Designing a minibinder against the OV-16 antigen

A tryptophan on a β-strand stands out in this site on the OV-16 antigen from Dorylaimia. Around it lie a proline-rich loop, a basic loop and a short helix. The binder had 63 residues and met the site mainly through two helices. All structures were modelled, and every effect on binding was calculated rather than measured.

Target sequence: MAEDVAGKFKEAGIVPDVLDKAPTEKLEVLFPGKPAVSLGDIFHTLDVRHAPKVSYPGKEGHYYSLIMIDPDNLSRENPCQAEWIQWMVLNIPYDAISAGMMSRHLVGYMIPGPQPRTGLHRFVFLLFEHHMRKLNQPSIKSRAKFKVREFMAKHKLSDPVAGNYFLSQHEG

Starting binder: NYKDYSYEEQLDYAIKHFIQYVEEYIQVKRNDDADDSELKYPENRIQEYADWIAELLKEIAAQ

Predicted complex (target, then binder):
């Protein structure tokens, strides 16, 4: 059976908390020594301490942008620092995204670190395809209070072509 | 659940987090338009990881 990526994103509340429309394809996300992320898996925070390999079959000549966020910072019920940027890599060429090779990080990978007693946080990966053009984005001044919808509007981005997410919480 | 990892592994993790929040604090401090909460949050996280690091060092020394 084909995976129901959109159904999972809606079930997890990522639609509508973060996005108006869910991606239809699952983004391949692989942490060292672990099985590939499967929409909503629970990961120990130490198991996600290194940036994962992220890949997608890119179309020749196209550029892609990857955004990883925590919409539940400080918590799901009190998301006052959300959306917190965990990782942002813009203007990835098609051959790099196909090979899972990331360089030129606009915002470096931040280890998921939910605070104690804040419950499960959703860590969401979104991949945008923006054809043969590059995005013109100045440096990001703060990881806090990012708005994926505003970013999409600013850069005239279509809905993400692929996505994934995992859940994690403070382990003590 | 952190107990599934050695104190040394936990310490490495805590130090890396501490550094990342210090980096965020510095970046936000340079931003004239940042509101108080954008600076206070990484400041609080820095303190939390500093406390955890100190705790781990005591545990390692006690071995």
């Amino acid at each position: 059976m084909a995976e129901d990526v959109a159904g999972k994103f809606k079930e997890a509340g990522i639609v509508p908390d973060v996005l108006d429309k869910a991606p239809t394809e699952k983004l391949e996300v692989l942490f060292p020594g672990k099985p590939a992320v499967s929409l909503g898996d629970i990961f120990h925070t130490l198991d996600v301490r290194h940036a994962p390999k992220v890949s997608y079959p890119g179309k020749e000549g196209h550029y892609y942008s990857l955004i990883m966020i925590d919409p539940d910072n400080l918590s799901r019920e009190n998301p006052c620092q959300a959306e917190w940027i965990q990782w942002m890599v813009l203007n990835i060429p098609y051959d790099a995204i196909s090979a899972g090779m990331m360089s030129r990080h606009l915002v470096g990978y931040m280890i998921p670190g939910p605070q104690p007693r804040t419950g499960l946080h959703r860590f969401v990966f979104l991949l945008f395809e923006h054809h043969m053009r590059k995005l013109n984005q100045p440096s990001i001044k703060s990881r806090a209070k990012f708005k994926v919808r505003e970013f999409m509007a600013k850069h005239k981005l279509s809905d993400p072509v692929a996505g994934n997410y995992f859940l994690s919480q403070h382990e003590g | 659940n952190y107990k599934d990892y050695s104190y040394e592994e936990q310490l490495d993790y805590a130090i890396k987090h501490f550094i990342q929040y210090v980096e965020e604090y510095i970046q936000v401090k340079r931003n004239d338009d940042a509101d108080d909460s954008e600076l206070k949050y990484p400041e609080n996280r820095i303190q939390e990881y500093a406390d955890w690091i100190a705790e781990l060092l005591k545990e390692i020394a006690a071995q």

Each round made several binder edits to the parent sequence, the best design up to that point, so individual contributions could only be inferred.

1. With Y2F, K16N, E38W and Y49T in the binder, predicted affinity held about level, and the parent stayed. F2, in the N-terminal loop, kept its contact with target H44 and L46 but lacked the hydroxyl that had bonded to target T45. W38 extended from target K145 to S142 and A144, perhaps compensating. Binder positions 16 and 49 had only grazed the target.

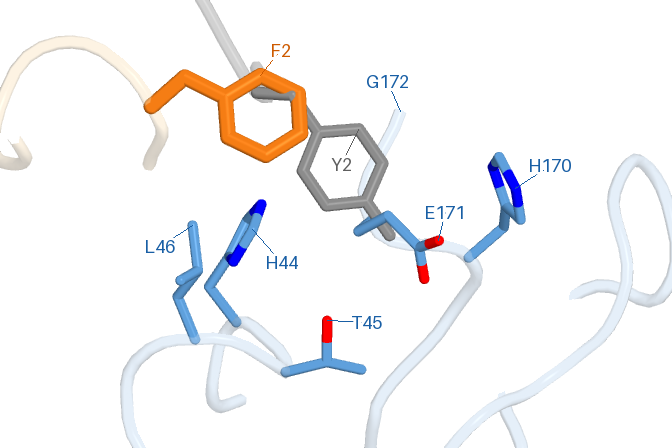
Y2F beside target H44, T45, L46 and E171, with the old side chain gray, the new one orange and target residues blue. In every panel, a dashed line is a polar contact in that particular model; only those that persist from model to model count as bonds in the text.

2. Relative to the parent sequence, Y5L, Y21F, S37A and E48M seemed to strongly disfavor the modelled complex. No reliable placement emerged. The edits removed groups that had hydrogen-bonded from Y5 to target D47, S37 to target Q81 and K145, and E48 to target Q115, possibly a cumulative loss.

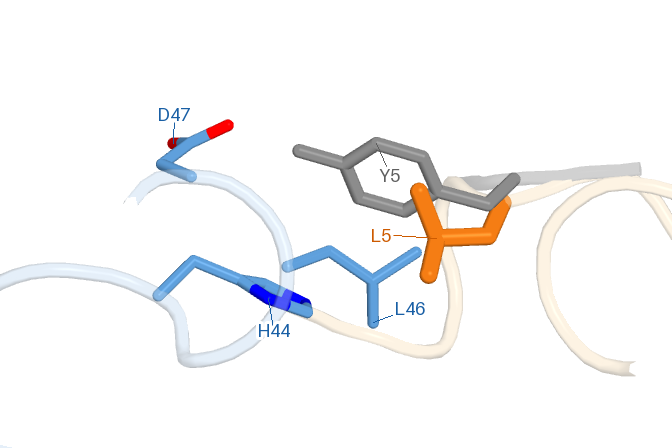
Y5L overlaid on the parent pose, near target H44, L46 and D47.

3. What Y2W, Q20E, E24P and R45G did to predicted binding was reduce it sharply. W2 retained only target L46. E20 lost the bond to the target Y109 backbone, P24 the salt bridge to target R143, and G45 the bond to the target G113 backbone. Proline and glycine may also have destabilized their helices.

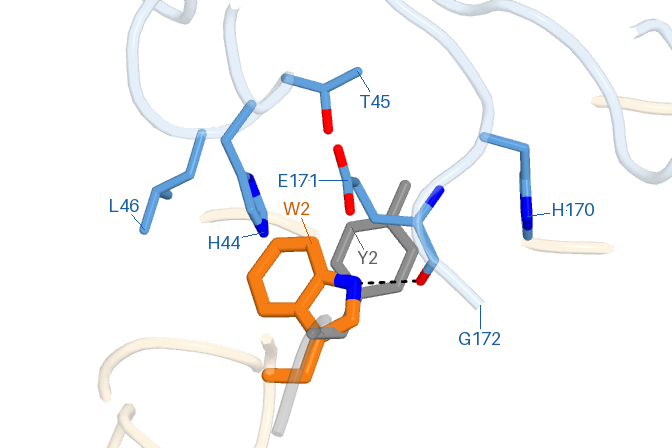
Y2W near target H44, T45, L46 and E171.

4. When Y21S, E24F, Y41K and R45Q went in, predicted affinity fell steeply, and the binder could not be placed reliably. Y21, E24 and Y41 had all rested against target W84, so replacing them together probably dismantled the cluster around its indole.

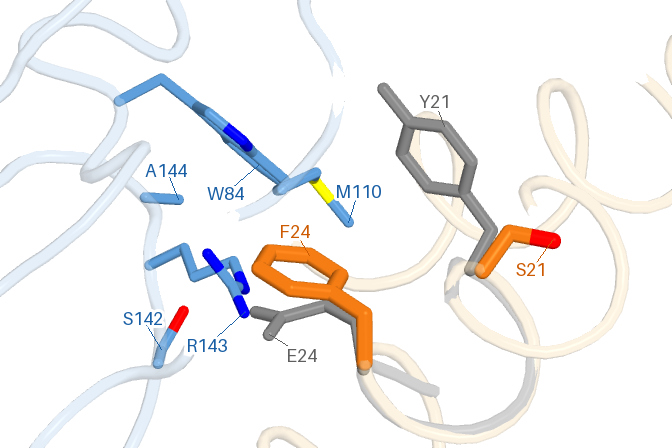
E24F and Y21S overlaid on the parent pose, near target W84, M110 and R143.

5. Against the parent sequence, Y2L, K16A, E24P and D35N appeared to weaken the modelled complex greatly. Removing the carboxylates at 24 and 35 broke salt bridges to target R143 and K145, plausibly loosening the hold on the basic loop. L2 reached only target L46.

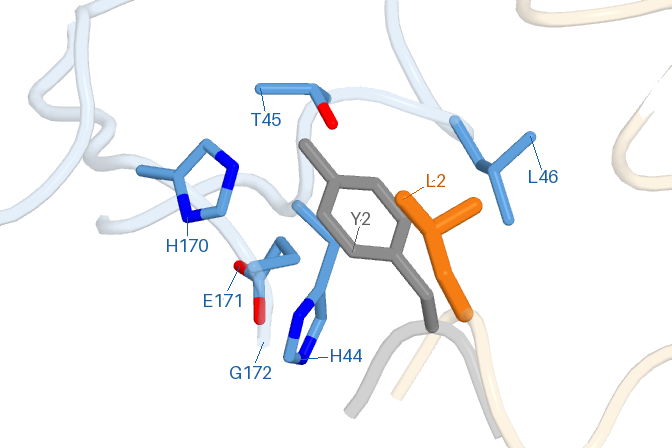
Y2L near target H44, T45, L46 and E171.

6. The predicted effect of Y2M, K16Q, Q20G and D35S was weaker binding. M2 kept the tyrosine's packing partners, though not its hydrogen bond. G20 had no amide to offer the backbone of target Y109 and I111, and S35 let go of target K145. New salt bridges to target K141 apparently did not compensate.

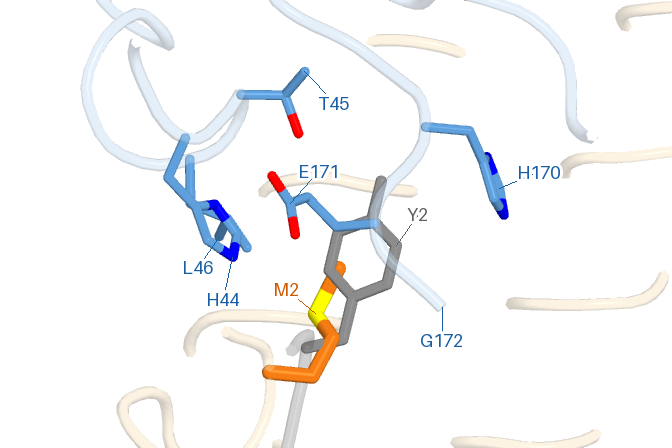
Y2M near target H44, L46 and E171.

7. Putting in Y2M, Y13H, Q20H and E24D lowered predicted affinity sharply. On the first helix, H13 still bonded to target T45 but no longer to the P112 backbone, and H20 lost the glutamine's backbone bonds. D24 kept its charge yet missed target R143, suggesting that side-chain length mattered too.

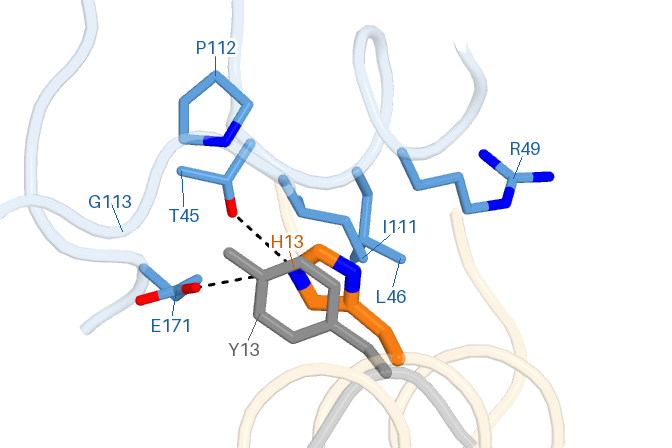
Y13H near target T45, L46, I111 and P112.

8. Compared with the parent sequence, E9S, Q20N, D35V and R45E seemed to strongly disfavor the modelled complex. N20, a methylene shorter than glutamine, touched target M110 but missed the neighboring backbone. V35 gave up the salt bridge to target K145, and E45 bonded to target Q115 instead of G113.

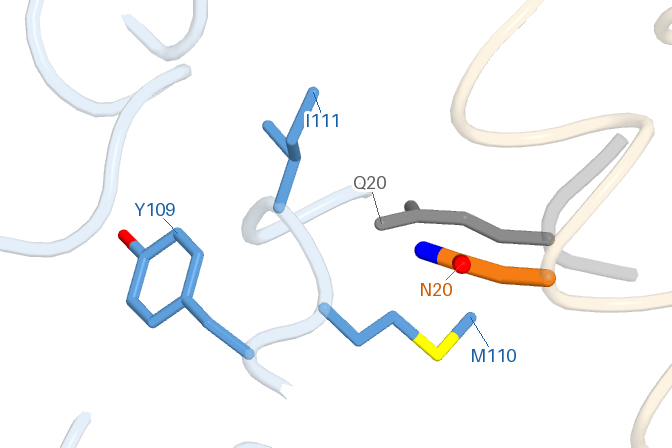
Q20N beside target Y109, M110 and I111.

9. What N1S, Y5W, Y13F and E24R did to predicted binding was cut it severely, leaving no trustworthy model of the complex. Both tyrosines lost their hydroxyls, and R24 put a positive charge where glutamate had paired with target R143, a likely source of repulsion.

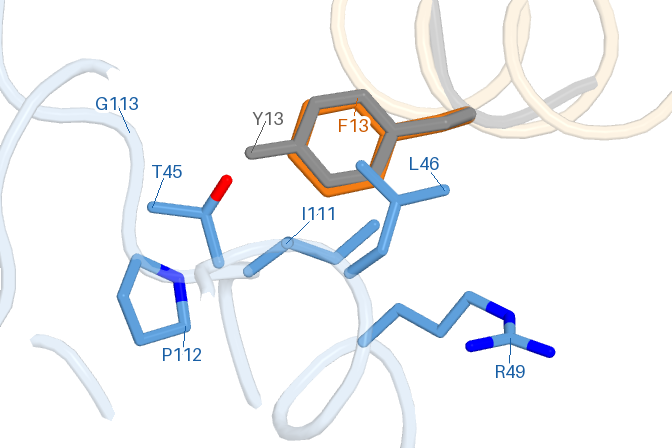
Y13F overlaid on the parent pose, near target T45, L46, I111 and P112.

10. With Y2T, H17F, Q20W and S37Y, predicted affinity dropped steeply, and the binder's position became uncertain. H17 and Q20 had hydrogen-bonded to the target backbone around I111, and S37 to target Q81 and K145. Bulkier rings may not have fitted these spots.

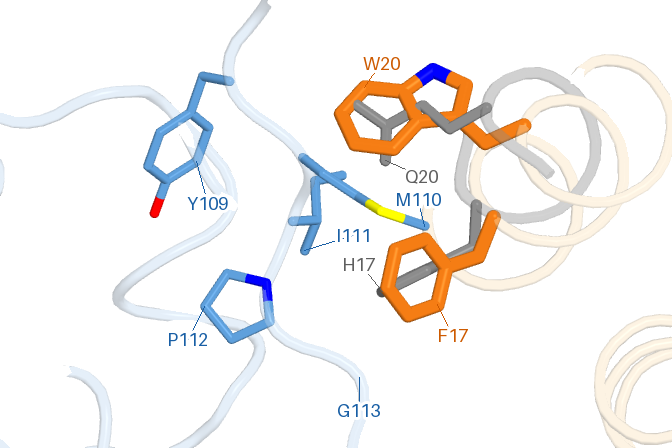
Q20W and H17F near target Y109, M110, I111 and P112.

11. Relative to the parent sequence, Y5R, Q20N, E24Q and E38D appeared highly unfavorable in the prediction, which gave no dependable placement. Though conservative on paper, N20 shortened the amide that had reached the target backbone, and Q24 removed the charge facing target R143.

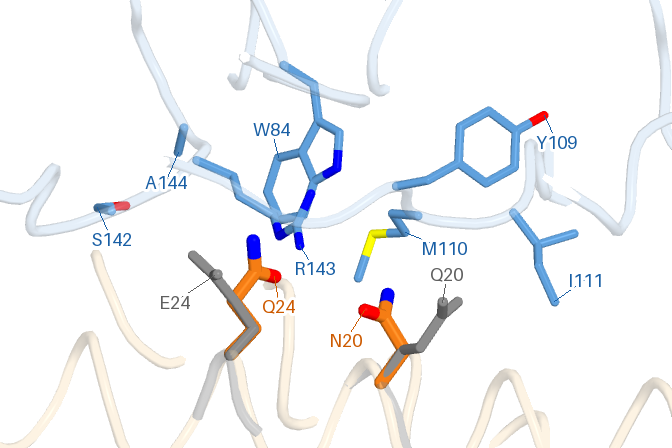
E24Q and Q20N overlaid on the parent pose, near target W84, I111 and R143.

12. The effect of E9K, K16E, Q27R and R45I was to reduce predicted binding. E16 gained a salt bridge to target R49. However, R27 traded bonds to the backbone of target I140 and K141 for a probably repulsive approach to R143, and I45 could not bond to target G113.

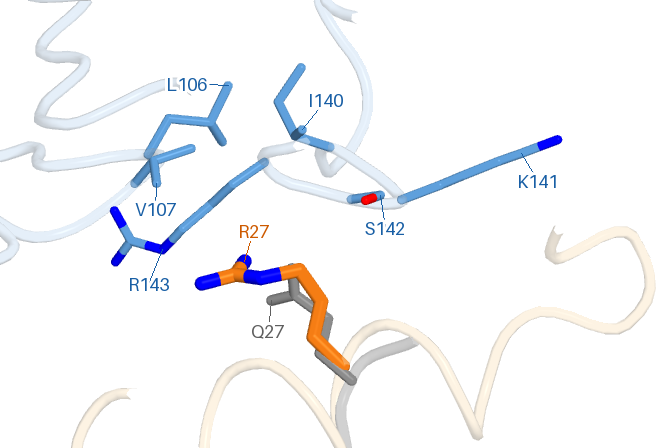
Q27R near target I140, K141, S142 and R143.

13. When Y13M, H17M, Q27M and E38V went in, predicted affinity rose, and this variant became the parent sequence. M13 lay against target L46, R49 and I111, M17 against target I111, M27 along target K141 and S142, and V38 against target A144 and K145. Hydrogen bonds from 13, 17 and 27 disappeared, so nonpolar packing, including against the lysines' aliphatic stems, may have outweighed them.

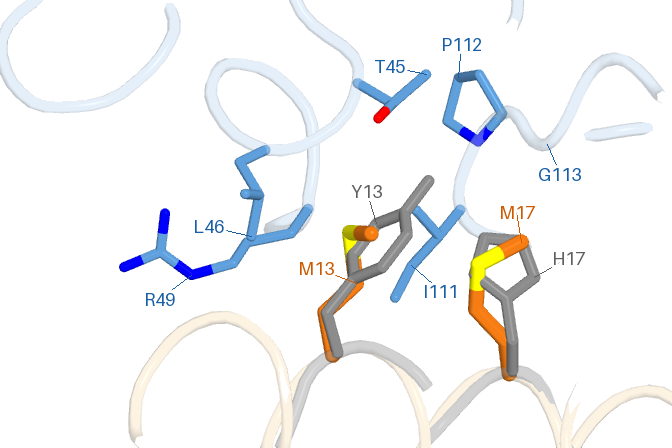
Y13M and H17M near target L46, R49, I111 and P112.

14. Against this new parent, Y2F, M13L, V28P and Y49F seemed to strongly disfavor the modelled complex. L13 kept target L46 and I111, but P28 lost target S142, the binder shifted, and its Y21 left target W84 and M110. Proline distorting the first helix was a plausible cause.

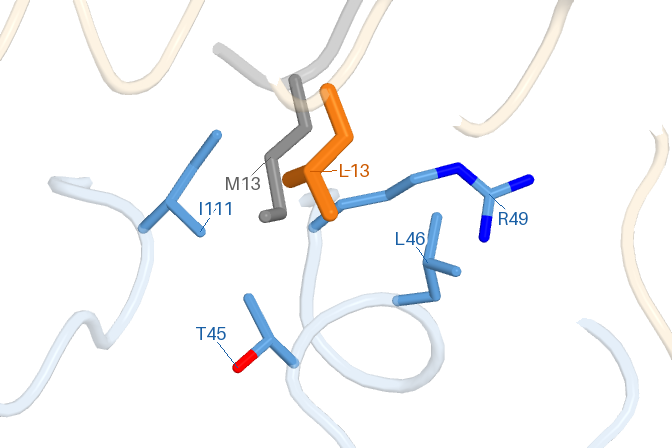
M13L near target T45, L46, R49 and I111.

15. What Y5F, N31L, D35E and V38K did to predicted binding was reduce it. F5 could not hydrogen-bond to target D47, while L31 stayed against target K141. Both E35 and K38 lost target K145, suggesting that a longer acid did not substitute for aspartate and that lysine suited the basic loop poorly.

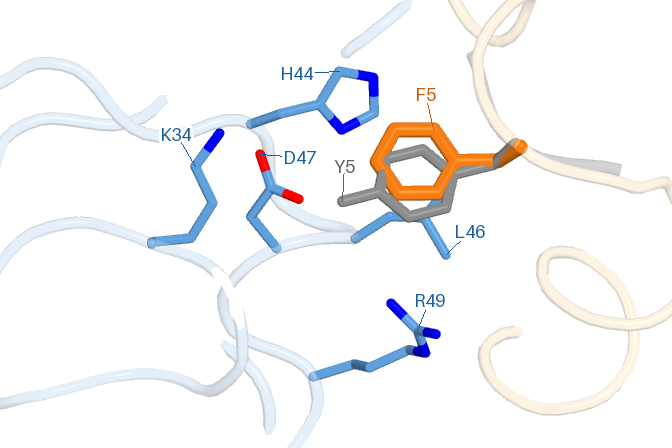
Y5F near target H44, L46 and D47.

16. With M13F, E24H, M27Q and E48T, predicted affinity fell sharply. F13 kept the methionine's partners, but T48 lost target Q115. H24 still touched target W84 while giving up target S142 and R143, again pointing to the glutamate's importance.

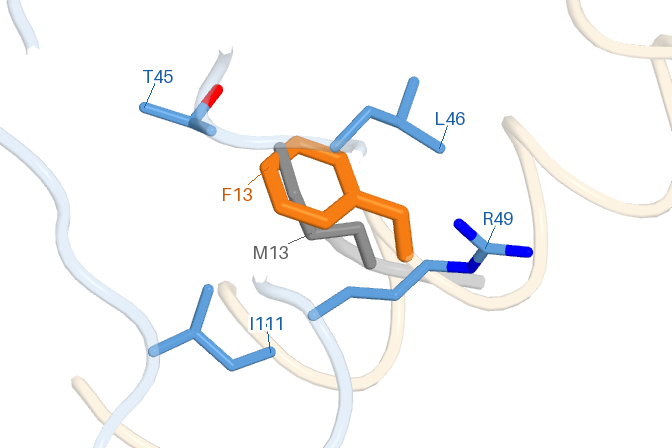
M13F near target T45, L46, R49 and I111.

17. Relative to the parent sequence, M13Y, M17L, Y21W and Y41F seemed to leave the modelled complex about as favorable, so the parent stayed. Y13 regained its bonds to target T45 and P112, L17 kept target I111, and W21 kept target W84 and M110. F41, on the second helix, lost the bond to target N73 but preserved its packing, suggesting that the ring mattered more than the hydroxyl.

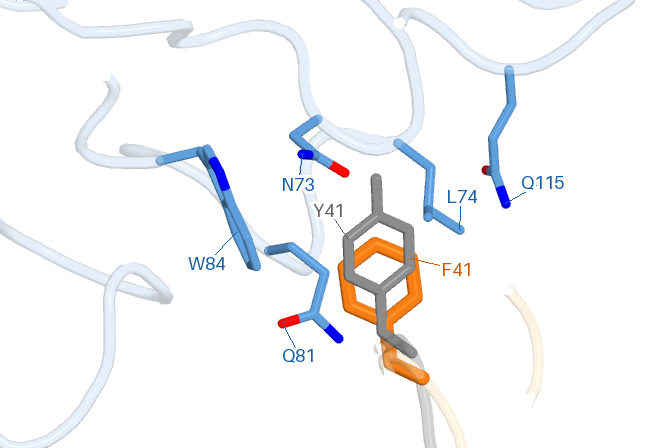
Y41F among target N73, L74, Q81 and W84.

18. What M13Y, Y21F, E48Q and W52E did to predicted binding was improve it, and all were carried forward. Y13 bonded to the target P112 backbone, and F21 kept target W84 and M110. Q48 exchanged a bond to target Q115 for contact with P116, and E52 bonded to target H170, where tryptophan had made no lasting contact. Since M13Y had also appeared in a neutral round, it could not simply be given the credit.

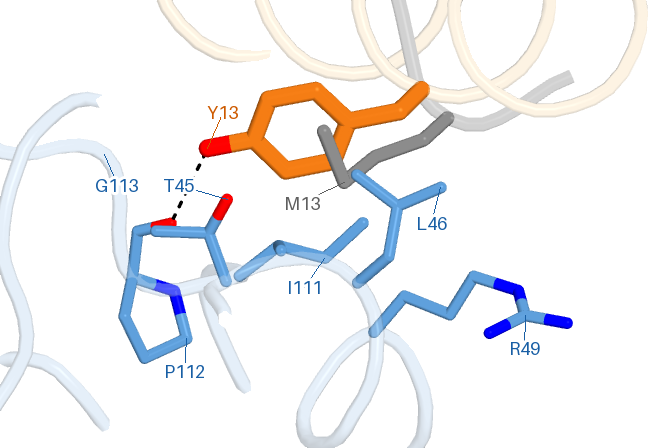
M13Y near target T45, L46, I111 and P112.

19. Putting Q20M, D35Y, Y41S and Y49S into that parent lowered predicted affinity sharply. M20 kept its packing but lost the bond to the target I111 backbone, and Y35 lost target K145. S41 touched only target Q81, probably leaving a gap where the ring had met N73, L74 and W84.

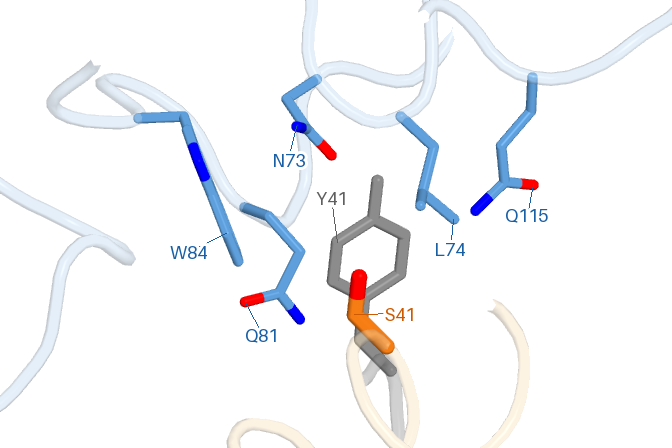
Y41S near target N73, L74, Q81 and W84.

The best design came from round 18. It differed from the start by H17M, Y21F, Q27M, E38V, E48Q and W52E, and was predicted to bind better, with a confidently modelled interface.

Final binder: NYKDYSYEEQLDYAIKMFIQFVEEYIMVKRNDDADDSVLKYPENRIQQYADEIAELLKEIAAQ

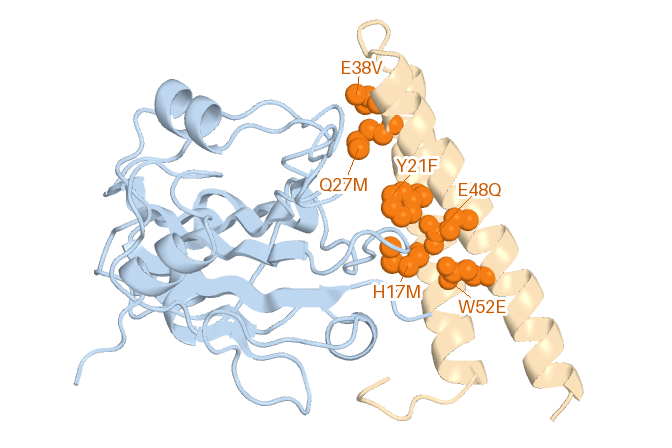
The final complex, with the target pale blue, the binder pale orange and side chains differing from the start as orange spheres.

The predictions favored aromatic rings at binder positions 21 and 41 around target W84, glutamine at 20 for the target I111 backbone, and glutamate at 24 for target R143. Every variant replacing Q20 or E24 fared worse, as did those replacing binder Y5, D35, S37 or R45, though always alongside other edits.

Around that center, they favored tyrosine or methionine at binder position 13 against target L46 and I111, nonpolar side chains at 17, 27 and 38, and perhaps glutamine at 48 and glutamate at 52 toward target P116 and H170. They argued against proline in the first helix, shortening the side chains at 20, 24 or 41, and adding positive charge opposite the target's K141–K145 loop.